# Tuning a nanobody against a regulator of nucleoside diphosphate kinase

The target was the regulator of nucleoside diphosphate kinase from Cyclobacteriaceae: MQEPIMVTTSIYDFIKDRIRRKRVTPAEEQLLTAELQTAKQVVSRELPENVVKVGSRVSIKDHTLGIEKEYHFVGMGKSKPSKGRYAIDSSIALATLGRKEGNVIDWTFDDSMRKIEILSVKNTV

The starting nanobody, numbered sequentially along its chain: QVQLAESGGGLVQPGGSLRLSCSASGGTSGLYIMGWYRQAPGKQRELVASIFFKKGGKTNYADSVKGRFTISRDNVEKRVYLEMNNLKPEDTAVYYCNALVRGVVYWGQGTQVTVSS

Structure prediction before any mutation:
Amino acid sequence: MQEPIMVTTSIYDFIKDRIRRKRVTPAEEQLLTAELQTAKQVVSRELPENVVKVGSRVSIKDHTLGIEKEYHFVGMGKSKPSKGRYAIDSSIALATLGRKEGNVIDWTFDDSMRKIEILSVKNTV
Amino acid sequence: QVQLAESGGGLVQPGGSLRLSCSASGGTSGLYIMGWYRQAPGKQRELVASIFFKKGGKTNYADSVKGRFTISRDNVEKRVYLEMNNLKPEDTAVYYCNALVRGVVYWGQGTQVTVSS
């Protein structure tokens, strides 16, 4: 069981739209649908600094693979993985948007479940 | 390899009740969530309810069924149930069981529920 995500209404609607348009895998749909049921919707100014959002630089430990990596979450169409930039519709962004620094979650990647941990969230410009 | 078997569908009058059942077999180690989706003619398949097979058993419901439908599980038998009360014509659909097992979703064949006078 995972803690409720905290997101702005715009991100909530973004995720809901991805599900409705079938732009996520069936496994992602099931997990995201469950997350949205308990999601806390807030206005932007109420979003804590340690919560993953658009623009965040996030260090993530994949405990299943033993890998630690930094992700910079960017808007749609701005992905450049060779520079660490991942669009907000990427699997790793969908898994982590709205989660707090220190959260450990189970998520689906490449038809497998992996345990990931959000080590740090940086939201400064 | 994972197989899902649904039962309990049928024809019922408005205001009536039905109980759906679904069992998972064939390699259910790592079963994470089971759920019920439905598809009416000409519409996309939509969530009805889901339940975690992890400790705690958190439930999730579509807004259109809250207060009328109840999902429950038998964690030992890897079975999920959907109690459907106060059924309405708009609940008419094929109901599909699904399960998330080790990161992959498996679907049942579906069971017809028809609410009509």

All structures and binding effects described here were computed rather than measured.

Step 1. Together, G57I and G103V reduced predicted affinity sharply. In the starting baseline, the binder's Gly57 grazed target Met1, while Gly103 in CDR3 hydrogen-bonded through its backbone to target Thr108. The variant had no reliable bound structure. A branched valine may fit poorly where the backbone comes so close to the target, though either change could have been responsible.

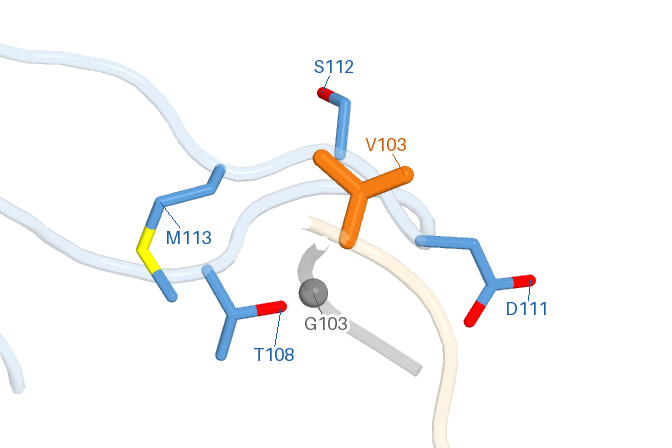
G103V near target Thr108 and Met113, with the old residue in gray, the new one in orange and the target's residues in blue. Dashes in these pictures mark polar contacts in a single prediction; some don't hold up in repeat predictions, and the text doesn't count them.

Step 2. Y32I with V105I was predicted to weaken binding greatly. Tyr32 in CDR1 had rested against target Leu31, Asp106 and Met113, and Val105 in CDR3 against target Pro26 and Ala27. No convincing complex emerged. Isoleucine may have been too narrow to replace the aromatic ring, or too large for the valine's space.

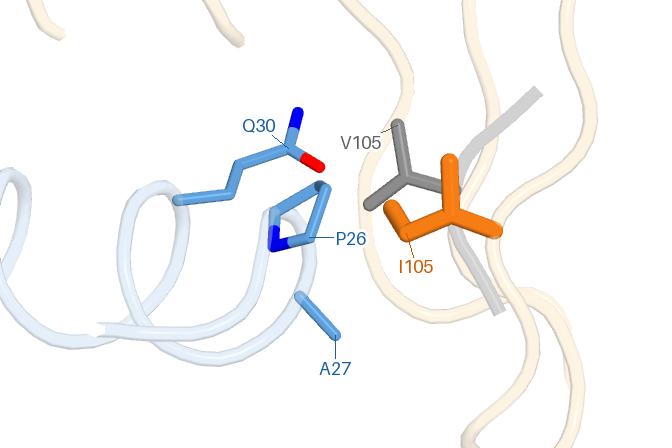
V105I beside target Pro26, Ala27 and Gln30.

Step 3. The binder bearing Y32S and F52M fell far below the baseline in predicted binding. It gave up two aromatic rings, that of Tyr32 and that of Phe52, a CDR2 residue that had covered target Ala34. The variant could not be placed with confidence, perhaps because small serine and flexible methionine were poor substitutes for those broad, rigid surfaces.

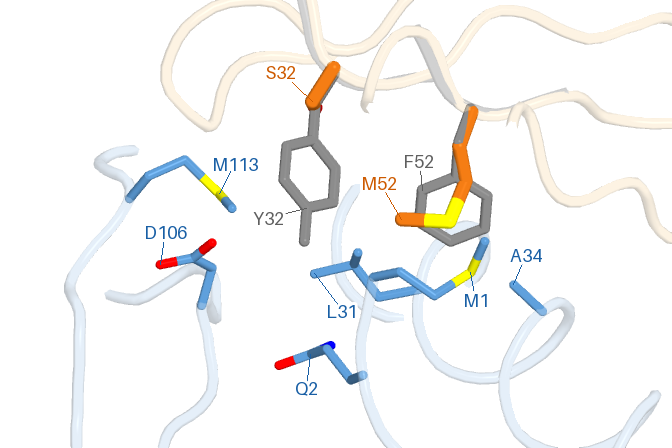
Y32S and F52M overlaid on the earlier pose, near target Leu31, Ala34, Asp106 and Met113.

Step 4. Carrying V104K, the binder was expected to attach more firmly, and it became the new baseline. This CDR3 position lay against target Asp111 both before and after the change. A positively charged lysine plausibly suited that acidic neighbor better than valine did, although no salt bridge appeared.

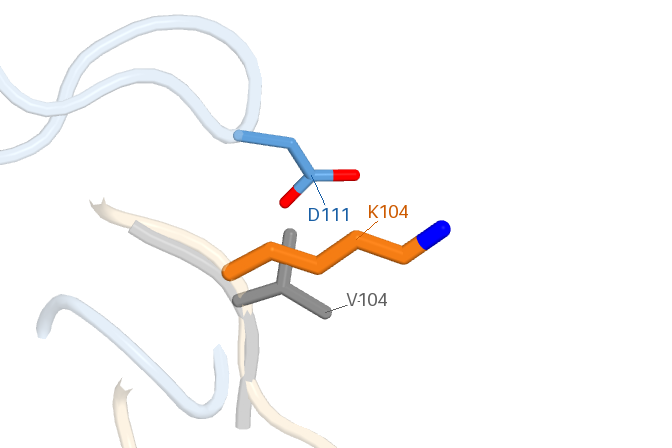
V104K next to target Asp111.

Step 5. The G35K, K54R and G103L substitutions lowered modelled affinity steeply and left no dependable pose. In the binder, Gly35 of CDR1 had just brushed target Gln30, Gly103 had bonded to target Thr108, and Lys54 had lacked a lasting partner. Crowding from large side chains at the glycine positions was a reasonable, unproven explanation.

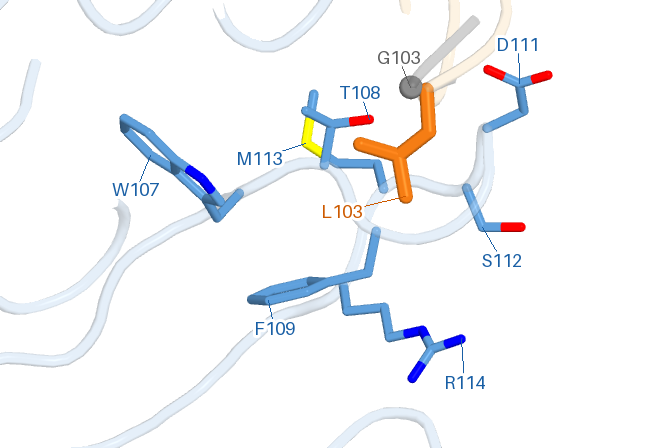
G103L overlaid on the earlier pose, among target residues including Trp107, Thr108 and Met113.

Step 6. On its own, L100F was predicted to weaken binding severely. Leu100 in CDR3 had nestled against target Ala27 and Leu31, and with phenylalanine there the binder found no clear docking position. Both side chains are hydrophobic, so the likely trouble was the size and flat shape of the ring.

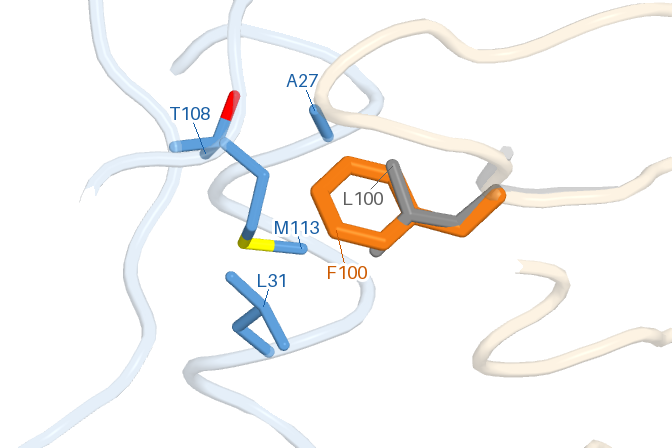
L100F overlaid on the earlier pose, with target Ala27, Leu31, Thr108 and Met113.

Step 7. The binder bearing K58R and R102N outperformed the baseline in the predictions, and both changes were kept. Lys58 in CDR2 had touched target Met1 and Thr38, with hydrogen bonds to Thr38 and the Ala34 backbone. Arginine retained the packing but, in this model, neither bond. In CDR3, Asn102 preserved its predecessor's backbone-to-backbone hydrogen bond with target Met113. These contacts did not explain the gain.

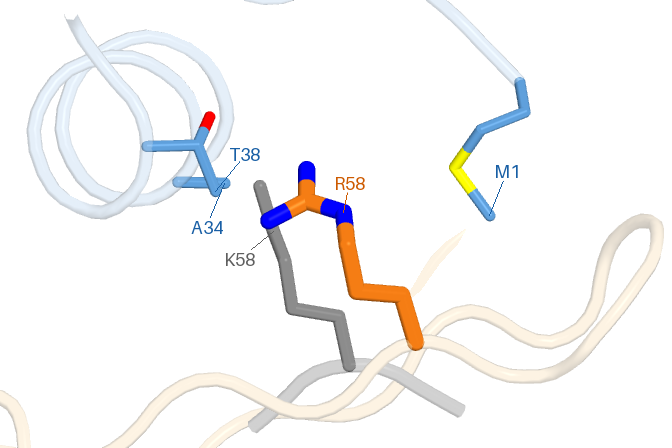
K58R beside target Met1, Ala34 and Thr38.

Step 8. With K55S, G56P and K104V, the binder was expected to hold less firmly. Its Ser55 stayed clear of the target, Pro56 grazed target Met1, and Val104 still met target Asp111, now without a complementary charge. Elsewhere, binder Tyr32 and Arg58 gained hydrogen bonds to target Gln2 and Thr38, respectively. However, the binder lost Tyr61's backbone bond to target Gln37, along with the contacts of Leu100 and Asn102 with target Met113. Undoing step 4 probably contributed to the decline.

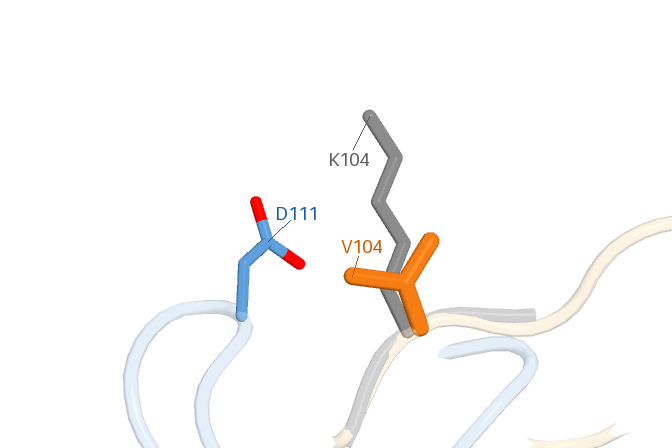
K104V next to target Asp111.

Step 9. The G56S substitution was roughly neutral for predicted affinity and was not kept. Gly56 in CDR2 had made no consistent contact, and serine only skimmed target Met1, apparently too lightly to matter.

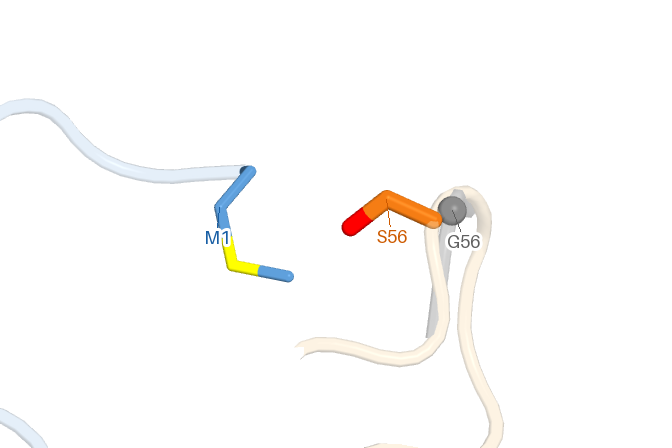
G56S near target Met1.

Step 10. In combination, G35L, L100I and N102S were predicted to weaken binding drastically, and no trustworthy complex formed. The binder's Gly35 had sat near target Gln30, its Leu100 against target Ala27, Leu31 and Met113, and its Asn102 backbone alongside Met113. Serine could in principle make the same backbone bond, so added bulk at 35 or altered branching at 100 seemed likelier causes.

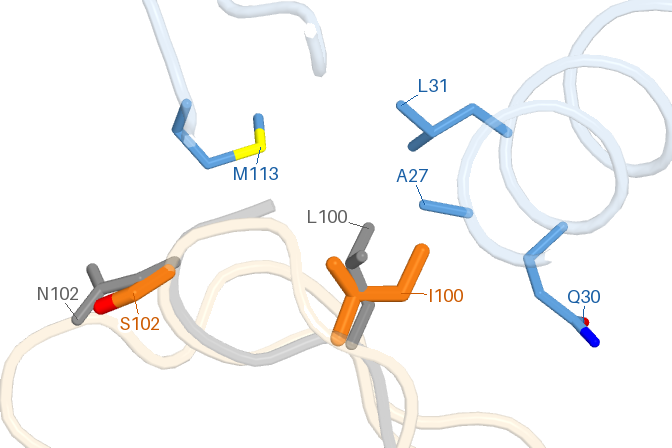
L100I and N102S with target Ala27, Gln30, Leu31 and Met113.

Step 11. The binder bearing K54R, K55G and Y106S beat the baseline in computed binding, and all three changes were carried forward. Neither the CDR2 positions 54 and 55 nor the CDR3 position 106 engaged the target steadily, before or after. An indirect effect on loop shape was possible, but the contacts offered no explanation.

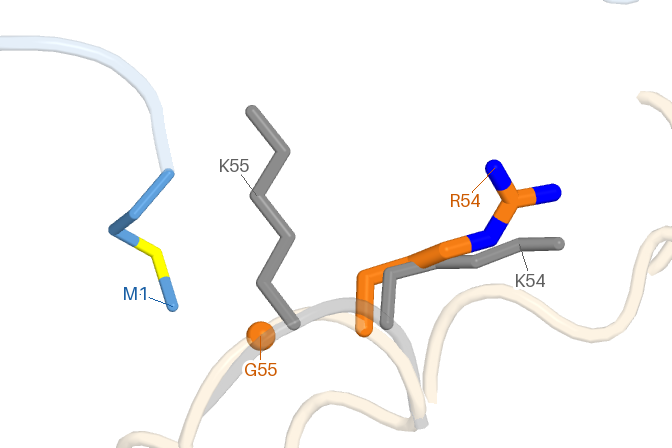
K54R and K55G shown with target Met1.

Step 12. Carrying A99Q and L100S, the binder was expected to attach far less firmly, and its placement became uncertain. Its Ala99 had no regular target partner, whereas Leu100 had covered target Ala27, Leu31 and Met113. A small, polar serine would probably leave that hydrophobic patch unfilled, though the glutamine might also have disturbed CDR3.

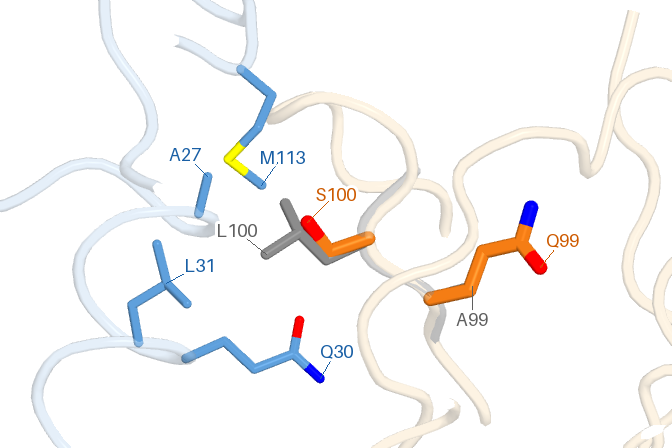
A99Q and L100S overlaid on the earlier pose, near target Ala27, Gln30, Leu31 and Met113.

Step 13. The R58L substitution reduced predicted affinity. In the current baseline, binder Arg58 lay against target Met1 and Thr38 and hydrogen-bonded to the Ala34 backbone. Leucine sustained none of these contacts. It seemingly lacked the reach and the hydrogen-bonding tip that lysine and arginine had both supplied.

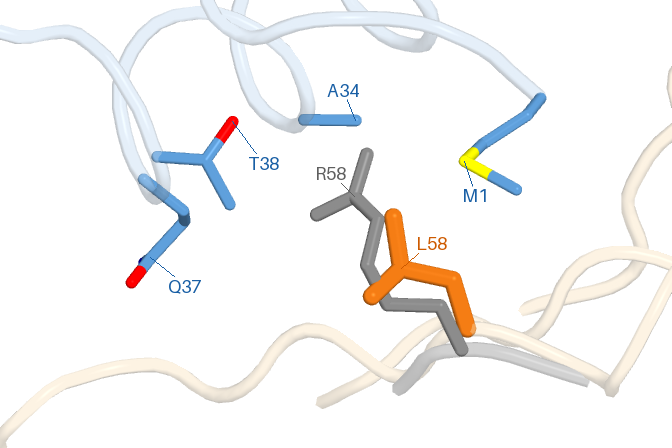
R58L with target Met1, Ala34, Gln37 and Thr38.

Step 14. Made together, R54K, A99G and K104R were predicted to weaken binding. The binder's Lys54 and Gly99 picked up only glancing contacts with target Met1 and Gln30, respectively, while Arg104 met target Asp111 more loosely than lysine had. Positive charge alone may therefore not suffice at 104, although a more flexible backbone at 99 or the reversal at 54 could also have mattered.

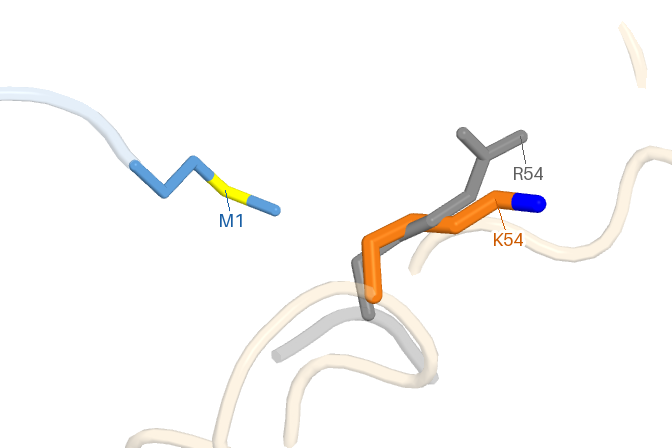
R54K near target Met1.

Step 15. The binder bearing Y32E and G103R trailed the baseline by a wide margin in predicted binding, and it sat differently on the target. Its Glu32 merely grazed target Ala34, abandoning the tyrosine's contacts. Its Arg103 kept the backbone bond to target Thr108, hydrogen-bonded to Gln2, touched Asp106 and formed a salt bridge with Glu35, but also approached the target's like-charged Arg99. Binder Ile33 and Tyr37 gained contacts, while Arg45, Leu47 and Arg58 lost theirs with target Lys22, Thr33 and Ala34, respectively. The new interactions apparently could not repay the loss of the original fit.

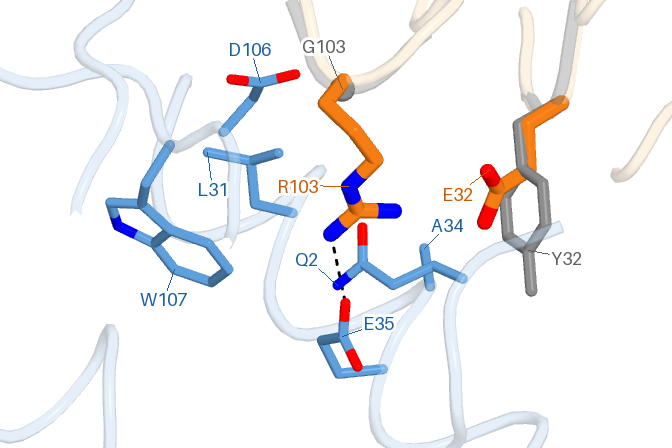
Y32E and G103R with the old binder overlaid on the new pose, near target Gln2, Leu31, Ala34, Glu35 and Asp106.

The best design was the one from step 11, which combined K54R, K55G, K58R, R102N, V104K and Y106S. It was predicted to bind far better than the starting nanobody, with a confidently modelled interface.

Its sequence: QVQLAESGGGLVQPGGSLRLSCSASGGTSGLYIMGWYRQAPGKQRELVASIFFRGGGRTNYADSVKGRFTISRDNVEKRVYLEMNNLKPEDTAVYYCNALVNGKVSWGQGTQVTVSS

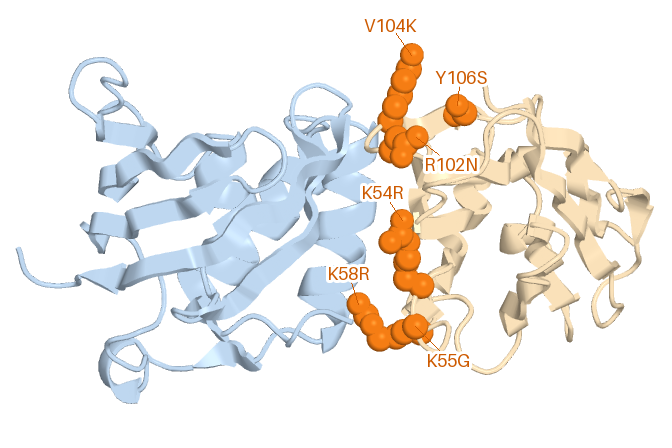
The final complex, with the target in pale blue, the binder in pale orange and the side chains that differ from the start as orange spheres.

For this target, the predictions favored an aromatic Tyr32 and an aliphatic Leu100 on the binder, sharing the hydrophobic surface around target Leu31 and Met113. They also favored CDR3 backbone bonds from position 102 and Gly103 to target Met113 and Thr108, a lysine at 104 beside target Asp111, and a long hydrogen-bond donor at 58 reaching target Ala34 and Thr38. Along the target helix from Pro26 to Thr38, binder Ile33, Leu47, Phe52, Asn60 and Val105 supplied packing, and Asn98 and the Tyr61 backbone added hydrogen bonds, though none of these was tested alone.

The clearest things to avoid were phenylalanine at binder position 100 and leucine at 58. Every variant that replaced Tyr32, Gly35 or Gly103 also fared much worse in the predictions, always alongside other changes. The predicted gains came from leaving those residues and Leu100 intact while adjusting the loop positions around them.